# Side-chain replacements in a nanobody directed at At4g08455

The starting design was a 124-residue nanobody (VHH) that could not be placed reliably on its target, the BTB/POZ domain-containing protein At4g08455 from Arabidopsis thaliana. All structures and binding changes were computed, not measured, and came from a model's assessment of predicted interfaces.

Target sequence: MRCISCREEYLPRNAGTCKECYVEAGETEEELKREIDDLKAKVAFLRLSSSLDHGTSSTSRSFTDVVLIASEDNAGSPPIPAHKSVLVSRSPVFKAMLENEMEESLSGTIKISDVSYDALRTFVYYLYTAEACLDEQMACDLLVMSEKYQVKHLKSYCERFLVTKLSPDNSLMTYAFAHQHNAKHVLDAALSQIVENMDKLTKREEYMELVEKDPRLIVEIYEAYLSKQVNTAAGGTSTSKTS

Starting nanobody: EVQLVESGGGLVQPGGSLRLSCAASRFHFSRYAMYWVRQAPGKGLEWVSEISNDGSWTKYPDSVKGRFTISRDNAKNTLYLQMNSLRPEDTAVYYCAAGSVKPFSPTKQYFDHRGQGTLVTVSS

In silico complex, binder last:
Amino acid sequence: MRCISCREEYLPRNAGTCKECYVEAGETEEELKREIDDLKAKVAFLRLSSSLDHGTSSTSRSFTDVVLIASEDNAGSPPIPAHKSVLVSRSPVFKAMLENEMEESLSGTIKISDVSYDALRTFVYYLYTAEACLDEQMACDLLVMSEKYQVKHLKSYCERFLVTKLSPDNSLMTYAFAHQHNAKHVLDAALSQIVENMDKLTKREEYMELVEKDPRLIVEIYEAYLSKQVNTAAGGTSTSKTS
Amino acid sequence: EVQLVESGGGLVQPGGSLRLSCAASRFHFSRYAMYWVRQAPGKGLEWVSEISNDGSWTKYPDSVKGRFTISRDNAKNTLYLQMNSLRPEDTAVYYCAAGSVKPFSPTKQYFDHRGQGTLVTVSS
């Protein structure tokens, strides 16, 4: 029996992995666990959640010097108090807005017209804590906001979440969304899902709609499909050829 | 913070022509399929035209096919609607809109951006 990791012959003790490669993987795992714990401790030290976590109370938490308003809602959602220093440190867009004596810097109010209150609140919480409670819709909303305000860390977080939610059923529309908002990690993952399920997906209504609305994406899909077909044929066997 | 601004509306006689323009700013215009929609007095929104991201494909309902032509200039971030052979029933406020892709939402068409509209009145 050959080890699938190092290709050395061994007696079958660890089902396809020799003892030496198995132990080496365990040592690497322990090293990574220690590294994760160190990083968690650093994050806990740096997190600003105590300065934000009671924006709902009348306590003077304070020293906030700007408010954000989700003006999509007609009823006038509550203002979200924040610190200019936090916004500026997390977003080059807020930096340009708040340091250049624009209307928002002078008024202390930032109105955002294309977002729900819940998405804006979650976005602001992330700027302070690097945490957000995501579902599929919130991840999409925050990805759009993270692109608009150039918050790369949140964009990556939303992308990782959306990748975990990919399925063949949603892969075409997720691919189009990722292309529209420049989300490369999601784009690549969705493309892989599409290529693996091409025979089923080309028959769906969403596929025909995409052919009509953005044919350049269809070219990208077929180029990826053709590349996989060539690599699969080359990596398969010469016995797959007729004659 | 208006990202789509329509212009070119006005009063025109039946059989006349108008050209609408829509200037886009502060979003990636070329990554959106673009739409013209209209709202006649006392009615809901009606889809009038669609153009693909690169302009290679257009679609029209039967009510305007052959009379209206949508076009776009991605270098100038501008959308156009040429309206010919106008009829009184074409009277409406015309909006341009940027089509949203929402992978986890209902199949309804959503718009990330829509302008404030331009009025077209066709009357004798």

Residues are numbered sequentially along each chain, without an antibody numbering scheme. Each variant was made from, and compared with, the best design up to that point, called the parent sequence.

## Round 1: Y35W

The CDR1 replacement Y35W was inferior by the score and was dropped. Neither the tyrosine form nor the bulkier tryptophan form had a dependable pose, so contacts could not explain the difference.

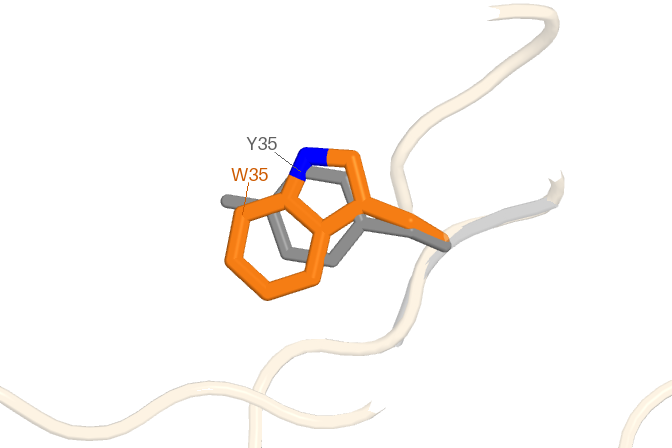
Y35W, with the old binder laid onto the new pose, the old side chain in gray and the new in orange; target residues, blue in the close-ups, are too distant to appear here. These views use one predicted model apiece and draw its polar contacts as dashes; a bond that most other predictions lack is treated as absent in the text.

## Round 2: P103F+H113W

Combining P103F+H113W in CDR3 made the nanobody less likely to bind, by the model, and the parent sequence stayed unchanged. The pair removed proline's backbone constraint and added aromatic bulk. Placement was uncertain before and after, and the two effects could not be separated.

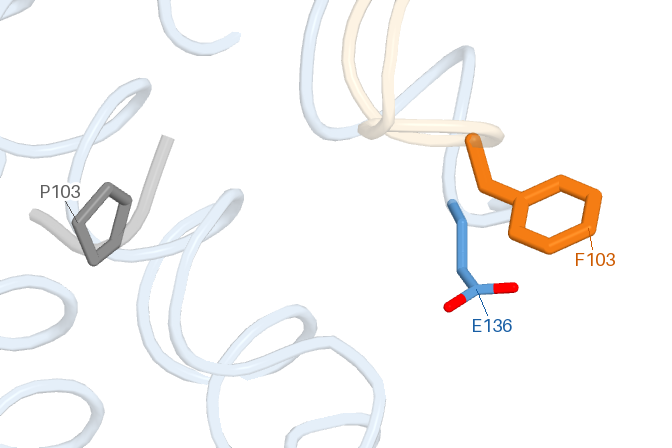
P103F near target Glu136, with the old binder superimposed on the new pose.

## Round 3: Y32Q+D112N

Y32Q+D112N gave an inferior design by the score, and neither replacement was kept. CDR1 lost an aromatic ring and CDR3 a negative charge, but with the binding mode still unresolved, no particular contact could be blamed.

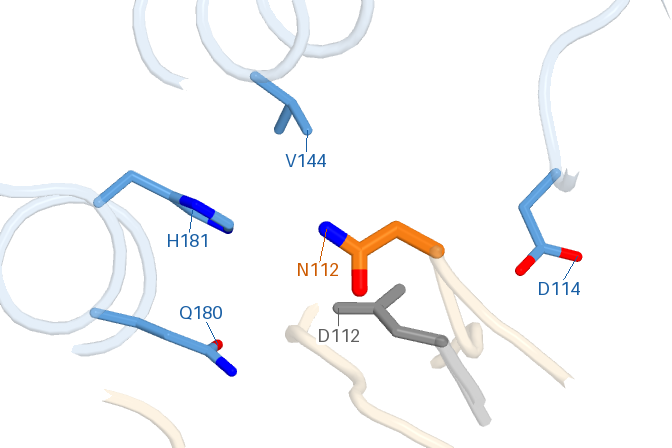
D112N with target Asp114, Val144, Gln180 and His181.

## Round 4: R31K+H113Y

R31K+H113Y was superior by the score and became the parent sequence. The nanobody now adopted a defined pose. In CDR1, Lys31 lay against target His179 and Gln180 and hydrogen-bonded to the His179 backbone and to Asn182, while its own backbone bonded to Gln180. Tyr113 in CDR3 made no consistent contact at this stage.

A flexible lysine ending in a hydrogen-bond donor plausibly suited this polar helix end. However, neither replacement was tested alone, so the gain belonged to the pair.

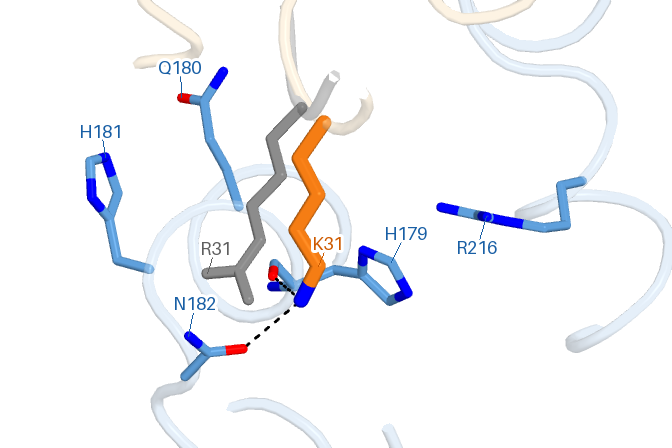
R31K with target His179, Gln180, His181, Asn182 and Arg216.

## Round 5: K108M

With K108M in CDR3, binding became far less likely, by the model, so Lys108 was retained. The lysine had no stable partner on the target, yet exchanging it for uncharged methionine left the pose unreliable. Direct contacts did not account for this loss.

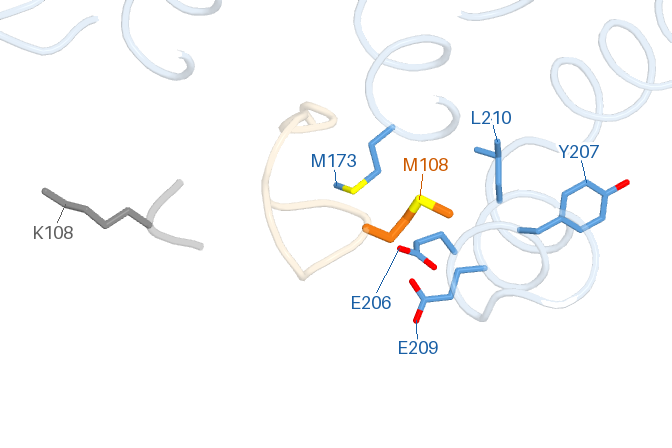
K108M near target Met173, Glu206, Tyr207, Glu209 and Leu210, with the old binder overlaid on the new pose.

## Round 6: K102H

The CDR3 variant K102H was far inferior by the score and was set aside. Lys102 had formed a salt bridge with Asp141 on a target helix, whereas the histidine variant had no trustworthy placement. Histidine is shorter and mostly neutral at physiological pH, so it probably could not sustain that charge pairing.

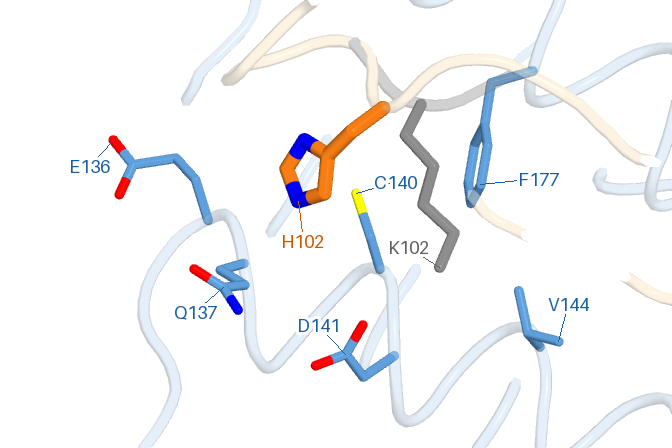
K102H with target Glu136, Gln137, Cys140, Asp141, Val144 and Phe177.

## Round 7: F104Y

By the model, F104Y left the nanobody much less likely to bind, and the parent sequence stood. Phe104 in CDR3 had nestled against target Glu136, Cys140, Leu162 and Asn170; with tyrosine, the pose became uncertain. The added hydroxyl may have crowded this partly nonpolar site or been buried without a suitable partner.

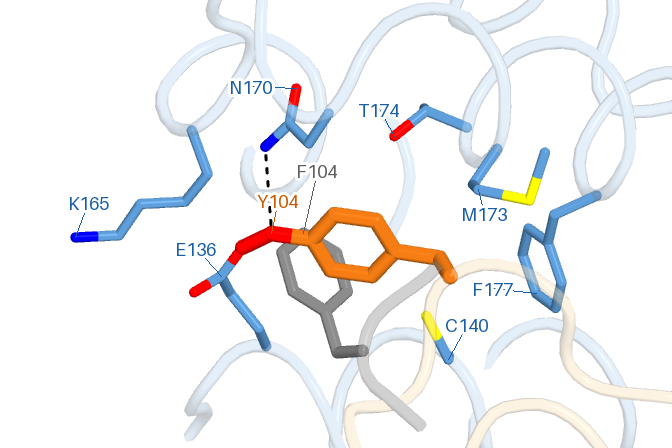
F104Y amid target residues including Glu136, Cys140, Lys165 and Asn170.

## Round 8: K102R

K102R proved far superior by the score and was carried forward. Arg102 preserved the salt bridge to target Asp141 and added packing against Cys140 and Phe177. Elsewhere, nanobody Asp112 gained a backbone hydrogen bond to target Lys148.

Arginine's longer reach and flat guanidinium group probably let it pair with the acid while covering the adjacent nonpolar surface. That reading fitted all three residues tried here: histidine lacked a dependable charge, lysine supplied one, and arginine supplied both charge and packing.

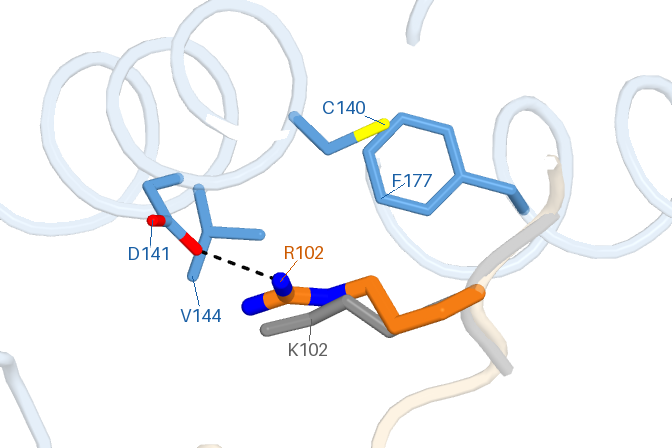
K102R with target Cys140, Asp141, Val144 and Phe177.

## Round 9: Y35G

The Y35G variant was much less likely to bind, by the model, and was discarded. Tyr35 had only grazed target Lys213, but with glycine the pose was no longer well defined. So marginal a contact hardly explained the loss. Since tryptophan had also fared worse, tyrosine may have been the appropriate size to support the nanobody's own binding loops.

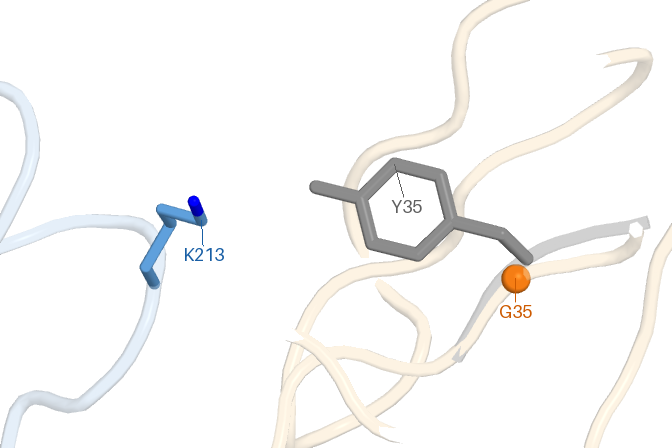
Y35G beside target Lys213.

## Round 10: V101T

By the score, V101T in CDR3 was inferior, and valine stayed. Val101 had rested against target Ala176, Phe177 and Gln180. Threonine kept the first two contacts and the backbone hydrogen bond to Gln180, but lost the packing against that glutamine. The two side chains are similar in shape, suggesting that this helix face preferred a methyl group to a hydroxyl. New framework contacts, from Glu1 to target Met102 and from Arg114 to target Glu72, did not compensate.

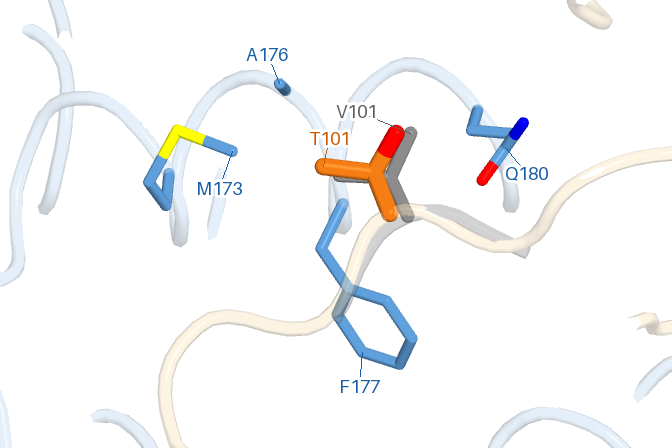
V101T with target Met173, Ala176, Phe177 and Gln180.

## Round 11: W57T

W57T in CDR2 made binding more likely, by the model, and entered the parent sequence. Trp57 had simply leaned on target Glu212; Thr57 maintained that contact and added a hydrogen bond to the Glu212 backbone. Nanobody Lys59 also gained a salt bridge to Glu212, while nanobody Ala33 packed against target Lys213 and Tyr35 hydrogen-bonded to it. The smaller, polar side chain probably let this face settle more closely against the charged patch.

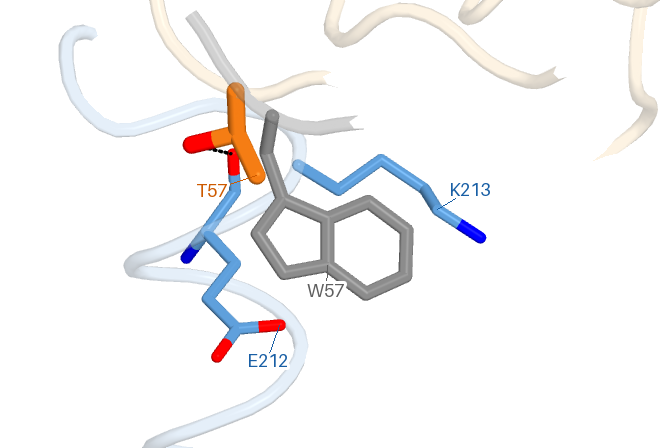
W57T beside target Glu212 and Lys213.

## Round 12: F104N

F104N yielded a far inferior design by the score and was not adopted. Phe104 had contacted target Glu136, Cys140, Leu162, Lys165 and Asn170. Asn104 hydrogen-bonded to Glu136 but packed only against that residue and Asn170.

The effects spread: among other shifts, nanobody Pro103 lost contact with target Met173 while Val101 gained it. Together with the tyrosine result, this suggested that the site favored a wholly nonpolar ring, for which a hydrogen bond was a poor substitute.

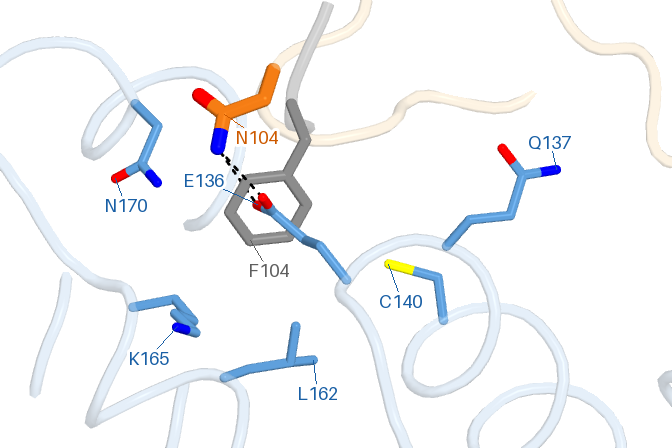
F104N with target Glu136, Gln137, Cys140, Leu162, Lys165 and Asn170.

## Round 13: V101L+D112G

The CDR3 pair V101L+D112G was far less likely to bind, by the model, so the parent sequence was kept. Leu101 retained valine's contacts and also reached target Met173. Asp112 had packed against target Val144 and formed a hydrogen bond to His181 and a backbone hydrogen bond to Lys148; Gly112 merely brushed target Asp114.

Although some contacts appeared elsewhere, the losses included the salt bridge from nanobody Glu50 to target Lys213 and the packing of Arg102 against target Cys140. Glycine may have loosened the loop, or leucine displaced it; neither was tested separately.

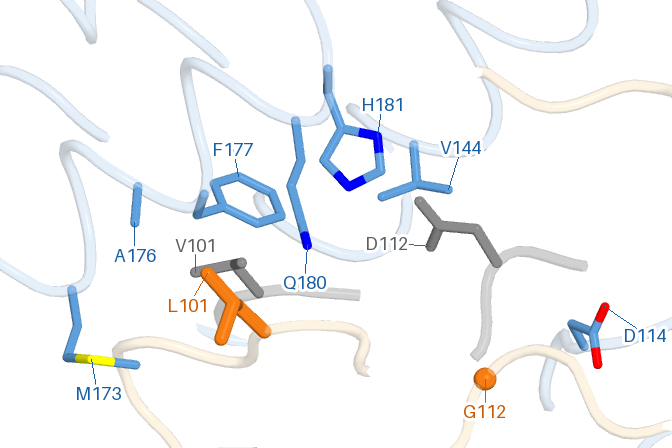
V101L+D112G with target residues including Asp114, Val144, Met173, Phe177 and His181.

## Round 14: Y35E+S52E

Y35E+S52E was far inferior by the score and was not retained. Ser52 in CDR2 had lain against target Lys213, and Glu52 added a salt bridge to it, but Glu35 lost tyrosine's hydrogen bond to the same lysine. Nanobody Ala33 and Asn53 also lost contacts with Lys213, and Lys59 lost its bridge to target Glu212, although CDR1 gained contacts with target His181 and Arg216. Two extra carboxylates may have been unfavorable near a lysine already paired with nanobody Glu50 and flanked by acidic residues.

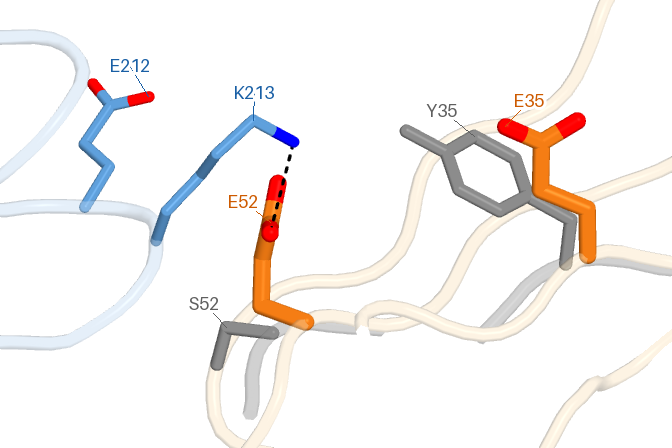
Y35E+S52E with target Glu212 and Lys213.

## The resulting design and the target's preferences

The best design was that of round 11, carrying R31K+W57T+K102R+H113Y. It was far superior to the start by the score, and its interface was predicted with confidence.

Final nanobody: EVQLVESGGGLVQPGGSLRLSCAASRFHFSKYAMYWVRQAPGKGLEWVSEISNDGSTTKYPDSVKGRFTISRDNAKNTLYLQMNSLRPEDTAVYYCAAGSVRPFSPTKQYFDYRGQGTLVTVSS

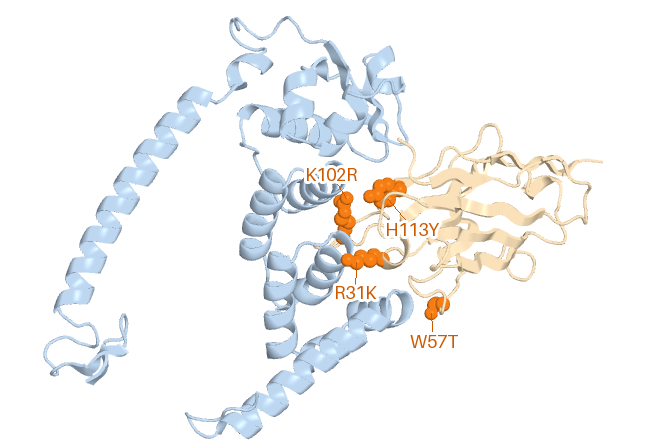
The whole final complex, with the target in pale blue, the nanobody in pale orange and the side chains that differ from the start as orange spheres.

The predictions favored a CDR3 that laid nonpolar side chains across the target's helices: Val101 against Ala176 and Phe177, Pro103 against Cys140, Met173, Thr174 and Phe177, and Phe104 beside Leu162. Within that stretch, arginine was preferred at position 102, combining packing with a salt bridge to target Asp141. Farther along, nanobody Asp112 engaged target Val144, Lys148 and His181, and Tyr113 rested on Lys148 in the final complex.

Around this core, the model favored mainly polar contacts. Nanobody Lys31 hydrogen-bonded along target His179 to Asn182, the small Thr57 and positive Lys59 met target Glu212, and Tyr35, Glu50 and the Asn53 backbone held target Lys213.

The predictions argued against polar groups at nanobody positions 101 and 104, histidine at 102, tryptophan at 57, methionine at 108 and the replacements tried at 35. Paired changes that removed Asp112 or added glutamates near target Lys213 were also disfavored. A new hydrogen bond or salt bridge tended to help the modelled interface only when the surrounding contacts survived.